# A nanobody against exosporium protein C

The starting design was a 120-residue nanobody (VHH) that sat on a largely hydrophobic face of exosporium protein C from Bacillales, built from strands and neighbouring loops. All structures and outcomes here were predicted by a model, not measured.

Target sequence: MSNISKIIKSSGILNNFNFQAFLVDVEVANLDPDDDRKALVKIFSWNNNIPTLLPVLSFNGPNLTEGNGGAITIKESTTCSFVAFTTGVFAYEVRVTLFNTSENVVVTSQGIELSGNNVVGQTVLDKDFKTVDLD

Starting nanobody: QVQLQESGGGLVQPGGSLRLSCAASGLTSGIDLMSWYRQAPGKERELVATTEHIIDFIQYADSVKGRFTISRDNAKNTVSLQMNSLKPEDTAVYYCNLWRWDGLGRETYWGQGTQVTVSS

A model of the two together, with the target as the first chain:
């Protein structure tokens, strides 16, 4: 079995008061000018204090895929978007796994309301993600 | 270019039914959330029902749950709102809304609105 290093970053659990956000958008930017990066994004509902995996749709450029179990290769100097619908979700968590290296990878998460506007209080900047060890 | 075409409004007596329809053209691959909003005179526009077909998502405002049904015909990219047991307080201009995201941009489109009037 290969020993691929993993870095797992959690947003923590965000409350979705009054279901204001109908989706969450996770942007994983590979700012490296030369090398690809590999990421897996999972988004969990924590309704009733129990994590349930939400369906995740991903955009790698114009390509839309349902990527709940698959890691995505993010080309140098590009970004991929990962989205899940959070309507009916009282609380949610974004969990990003970065493979081999996290160098020059920046992650941001944003709750989005039906108007298309960002939900105040549901922005998680890269520095606010907590590195966790979930073996 | 995305365009929305609404139809189906009209005048109906309390307890009656109407079916609104909204056809979207010009859609490409992406997330699209199709919704009905309504606005009564002197009030703010409010969400009535919404759907997204990729993950079979449906949501209703509490005031219409059990009386209204949203559905989508994916082949025609048409969303419909079946409105049963109509009440005078359902009187409003109903707007079709499309929120879409293609991974590069987020865009919102509104229909022109169709009047629904519930009165005896």

Numbering runs sequentially along each chain, not by an antibody scheme. In CDR1, Ile31 rested on the target's Leu57, Phe59, Val83 and Phe85, and Leu33 on Phe22 and Leu114. CDR2 lay against the target's Pro55, Phe85 and Thr87. In CDR3, Trp99 and Trp101 covered the strands around the target's Leu23 and Val83, while Arg106 made a salt bridge with its Asp25.

## Step 1: Leu33→Gln

In the Leu33→Gln variant, predicted recognition of the target was better. Leu33 had packed against the target's Phe22 and Leu114. Glutamine gave up Phe22 but stayed on Leu114 and hydrogen-bonded to its backbone, while Arg106 gained a bond to the backbone of the target's Gly116. The position apparently did not need a large hydrophobic side chain. Gln33 was carried forward.

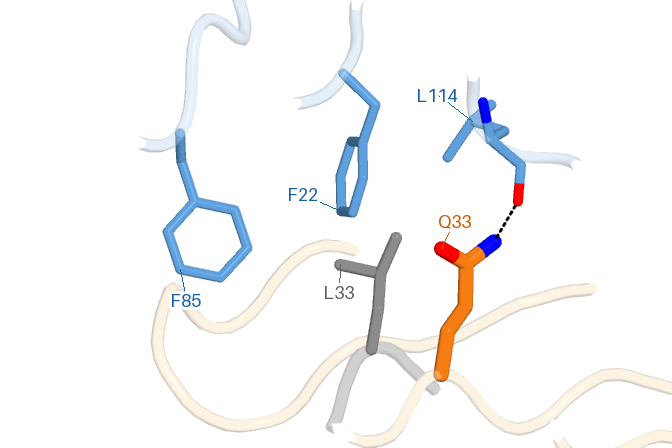
Leu33→Gln beside Phe22, Phe85 and Leu114, with the old side chain gray, the new one orange and target residues blue. Only one of the repeated predictions is pictured each time, with dashes for its possible hydrogen bonds; the text follows the consensus of the predictions, so the two can differ.

## Step 2: Trp99→Phe

With Trp99→Phe, predicted binding went down. The CDR3 tryptophan had lain against the target's Leu23, Ile112 and Gly116, and the variant could not be placed reliably. The smaller ring may have filled this spot less well in these surroundings. Trp99 stayed.

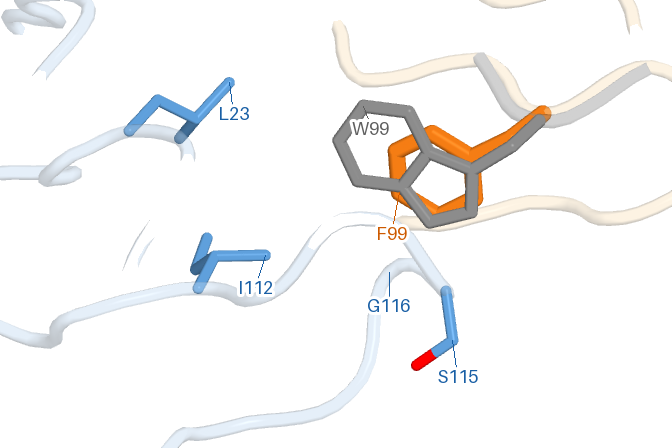
Trp99→Phe laid onto the earlier pose, with the target's Leu23, Ile112, Ser115 and Gly116.

## Step 3: Ile31→Leu

Computed binding strength for Ile31→Leu seemed lower than for the best design so far. Ile31 had nestled among the target's Leu57, Phe59, Val83 and Phe85, whereas the leucine variant had no dependable pose. The two residues are equal in size but branch differently, so shape probably mattered in this patch. Ile31 stayed.

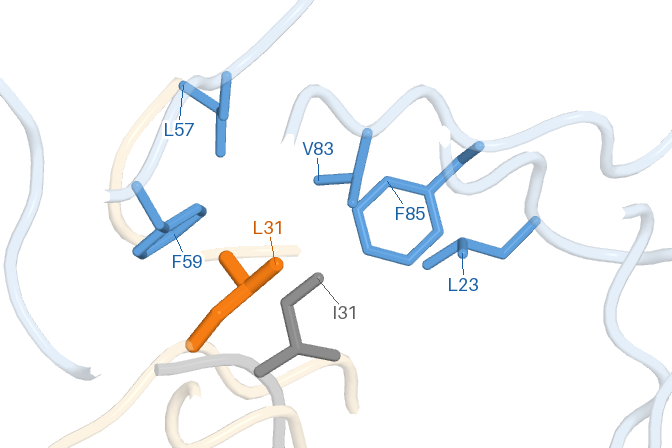
Ile31→Leu with the target's Leu23, Leu57, Phe59, Val83 and Phe85.

## Step 4: Trp101→Phe

The modelled Trp101→Phe variant looked like a better binder than the best design so far. Both rings touched the target's Asp25, Phe59, Ser81 and Val83, so the contacts did not explain the gain. The more compact ring may have fitted more easily. Phe101 was adopted.

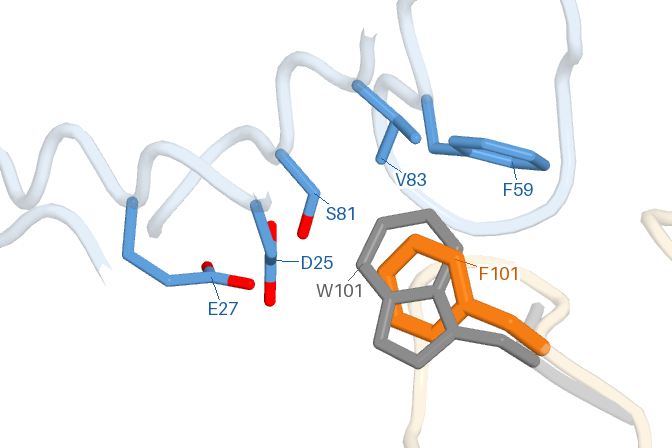
Trp101→Phe with the target's Asp25, Glu27, Phe59, Ser81 and Val83.

## Step 5: Arg106→Phe

The Arg106→Phe variant was predicted to lose a great deal of affinity. Arg106 had leaned on the target's Ile112 and hydrogen-bonded to Asn118 and the Gly116 backbone. Phenylalanine cannot donate those bonds, which may be why no trustworthy pose emerged. Arg106 stayed.

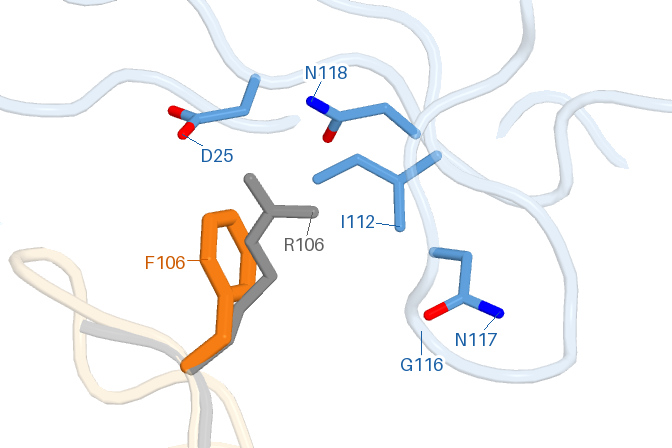
Arg106→Phe laid onto the earlier pose, with the target's Asp25, Ile112, Gly116, Asn117 and Asn118.

## Step 6: His53→Asp/Trp99→Phe

In the His53→Asp/Trp99→Phe variant, predicted recognition was poorer. Position 53, in CDR2, made no stable contact either way. Phe99 kept the target's Leu23 and Ile112 but traded Ser115 and Gly116 for Leu114. The whole binder shifted: Gln33 moved from the target's Phe22 to Phe85 and Thr87, Glu52 also left Phe22, and Ile31 left Val83. Neither mutation was kept.

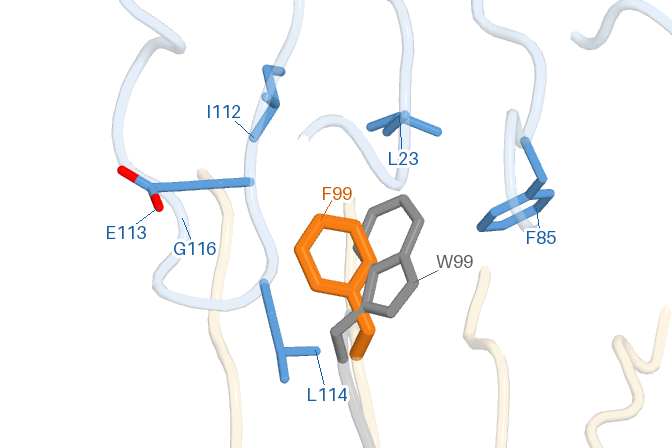
Trp99→Phe with the old binder laid onto the new pose, near the target's Leu23, Phe85, Ile112, Leu114 and Gly116.

## Step 7: Gln33→Ala/Trp99→Phe

With Gln33→Ala/Trp99→Phe, predicted binding went up. By this stage Gln33 had been packing only on the target's Phe22, and alanine did the same. Phe99 held Leu23, Ile112 and Gly116, though not Ser115, whose backbone now hydrogen-bonded to the binder's Thr108.

Phe99 had fared worse in both variants with Gln33, so alanine may have let the smaller ring settle. Ala33 was never tried alone, however, and the credit belonged to the pair. Both were carried forward.

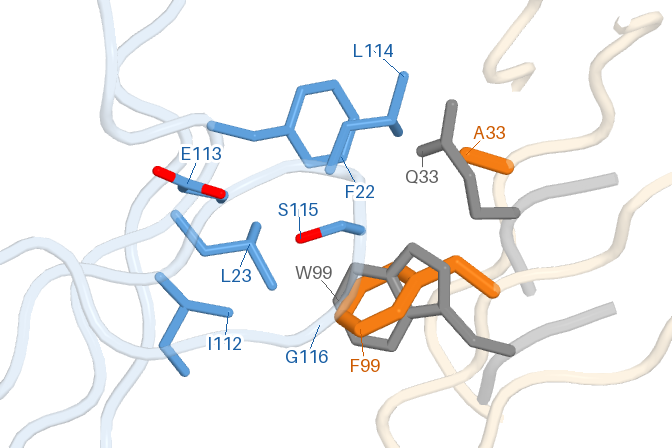
Gln33→Ala/Trp99→Phe with the target's Phe22, Leu23 and the stretch from Ile112 to Gly116.

## Step 8: Ile55→Phe

Computed binding strength for Ile55→Phe seemed far lower than for the best design so far. In CDR2, Ile55 had rested on the target's Phe85 and Thr87. The ring kept Phe85 but left Thr87 for the target's Pro55 and Leu57. Ala33 and Glu52 lost the target's Phe22, and Ile54 lost Phe85, suggesting that the ring displaced its neighbours. Ile55 stayed.

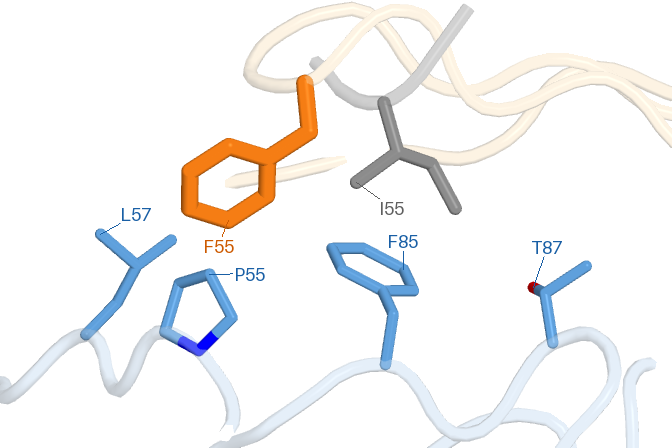
Ile55→Phe with the target's Pro55, Leu57, Phe85 and Thr87.

## Step 9: Ser29→Val/Phe101→Tyr

The modelled Ser29→Val/Phe101→Tyr variant looked like a much worse binder than the best design so far. Ser29 in CDR1 had only grazed the target's Pro62 and Asn63, whereas valine packed on Leu64. Tyr101 hydrogen-bonded to the target's Asp25, Glu27 and Ser81 but lost the contact Phe101 had made with Leu23. The new bonds may not have repaid the cost of shedding water from polar groups, though either mutation could have been responsible. Both were dropped.

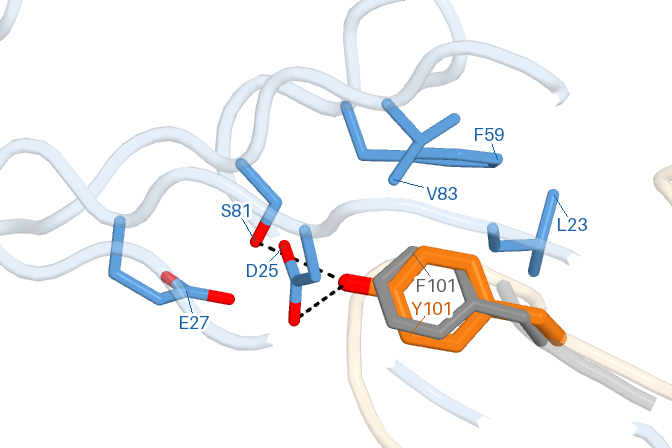
Phe101→Tyr with the target's Leu23, Asp25, Glu27, Phe59, Ser81 and Val83.

## Step 10: Ile55→His

The Ile55→His variant was predicted to lose much of its affinity. Histidine left the target's Phe85 and Thr87 and touched only Pro55. Glu52 and Phe57 came off the target's Phe22, and Thr50 off Leu114. A polar ring had thus disturbed CDR2 as a hydrophobic one had, which suggested that the site suited a compact aliphatic side chain. Ile55 again stayed.

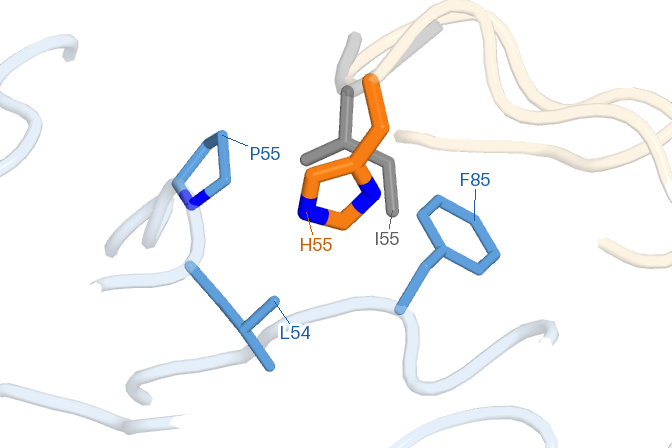
Ile55→His with the old binder laid onto the new pose, near the target's Leu54, Pro55 and Phe85.

## Step 11: Gly103→Ala/Glu107→Gly

In the Gly103→Ala/Glu107→Gly variant, predicted recognition was better. Both positions lay in CDR3. Gly103 had made a backbone hydrogen bond to the target's Ser81; alanine instead packed on Phe59 and Pro62. Position 107 had no lasting contact before or after. Ser29 gained a bond to the target's Leu64 backbone, while Ile31 lost Phe59 and Leu104 lost Gly61 and Pro62.

The added methyl may have filled a hydrophobic gap, or Gly107 may have eased the loop's shape. The two were not separated, and both were kept.

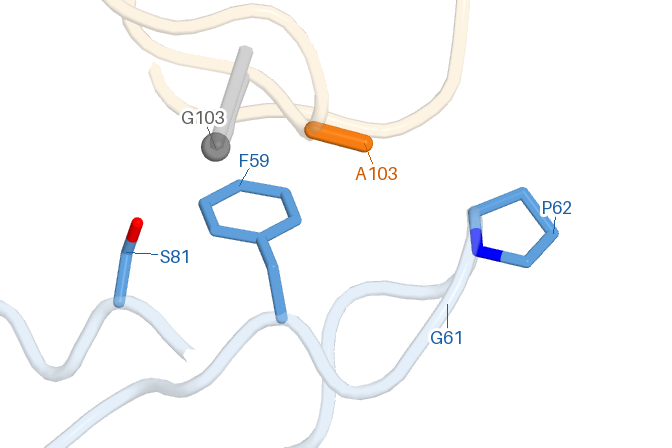
Gly103→Ala with the target's Phe59, Gly61, Pro62 and Ser81.

## Step 12: His53→Asp

With His53→Asp alone, predicted binding was about unchanged. Neither residue engaged the target, and only the bond from Ser29 to the target's Leu64 was lost. This hinted that Asp53 had not been the main problem in step 6, although the background differed. His53 stayed.

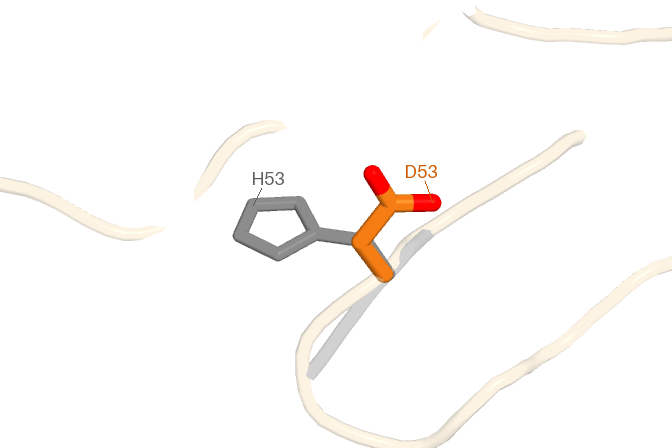
His53→Asp, with no target residue near enough to be drawn.

## Step 13: Glu52→Phe/Asp102→Tyr

Computed binding strength for Glu52→Phe/Asp102→Tyr seemed far lower than for the best design so far. Phe52 kept the glutamate's contacts with the target's Phe22 and Phe85 and added Thr87, but Ala33 and Phe57 lost Phe22, and Ser29 lost its bond. Position 102 in CDR3 merely brushed the target's Phe59 either way. Crowding around Phe22 was a plausible cause, though Tyr102 could not be excluded. Neither was kept.

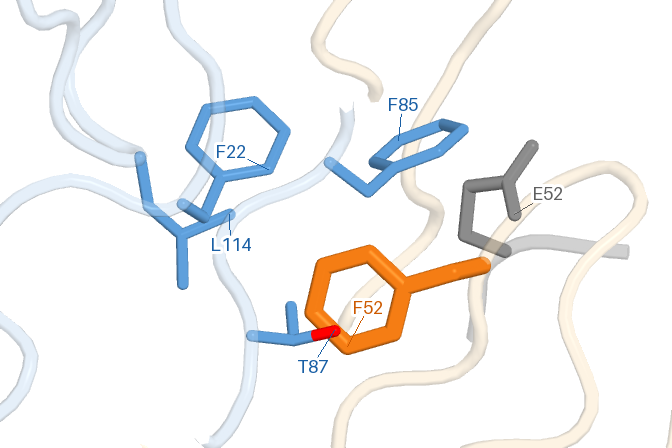
Glu52→Phe with the target's Phe22, Phe85, Thr87 and Leu114.

## Step 14: Phe57→Tyr/Arg100→Ser

The modelled Phe57→Tyr/Arg100→Ser variant looked like neither a better nor a worse binder than the best design so far. Tyr57 lay on the target's Phe22 and Thr87 as phenylalanine had, and position 100 made no steady contact with either side chain. The Ser29 bond again disappeared, so it probably contributed little. The pair was not adopted.

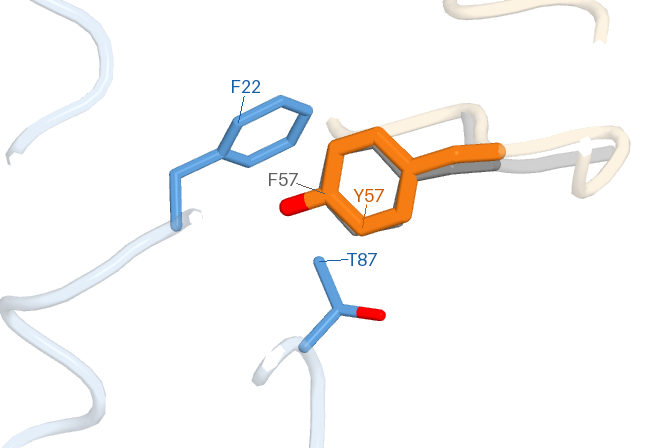
Phe57→Tyr with the target's Phe22 and Thr87.

## Step 15: Asp32→Asn/Asp102→Thr

The Asp32→Asn/Asp102→Thr variant was predicted to keep roughly the same affinity. Position 32 in CDR1 formed no regular contact, position 102 still only skimmed the target's Phe59, and Phe101 lost Ser81. Removing both peripheral negative charges made little apparent difference, and the pair was not adopted.

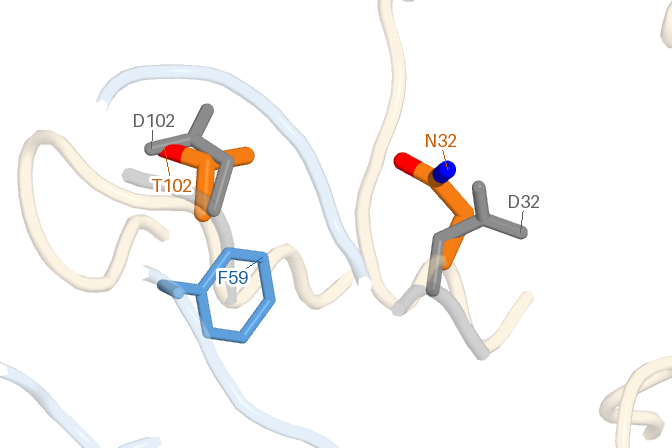
Asp32→Asn/Asp102→Thr with the target's Phe59.

## The resulting design

The best design overall came from step 11 and differed from the start by Leu33→Ala/Trp99→Phe/Trp101→Phe/Gly103→Ala/Glu107→Gly. It was predicted to bind far better than the starting nanobody, with a confidently modelled interface.

Final nanobody: QVQLQESGGGLVQPGGSLRLSCAASGLTSGIDAMSWYRQAPGKERELVATTEHIIDFIQYADSVKGRFTISRDNAKNTVSLQMNSLKPEDTAVYYCNLFRFDALGRGTYWGQGTQVTVSS

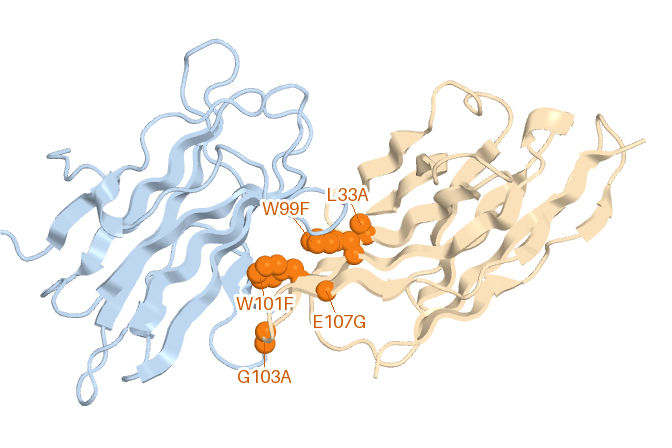
The final complex, with the target pale blue, the binder pale orange and side chains that differ from the start as orange spheres.

## What the target wants from a binder

The predictions favored closely fitted hydrophobic side chains over bulk. The binder's Ile31 and Ile55 supplied branched aliphatic groups around the target's Phe85. Phe101 covered the target's Leu23, Phe59 and Val83. Phe99, favored together with a small Ala33, lay among Phe22, Leu23 and Ile112, and Ala103, introduced with Gly107, sat against Phe59 and Pro62. At the target's Gly116–Asn118 loop, the predictions favored the long, hydrogen-bonding Arg106.

Binder positions 32, 53, 100 and 102 tolerated the polar replacements tried, and 57 accepted tyrosine, though most of these were tested in pairs. The predictions argued against leucine at 31, rings at 55, phenylalanine at 106 and Phe99 alongside Gln33. Phe52 and Tyr101 were also suspect, each seen only with a second mutation: both made new contacts, yet their variants were predicted to bind far worse.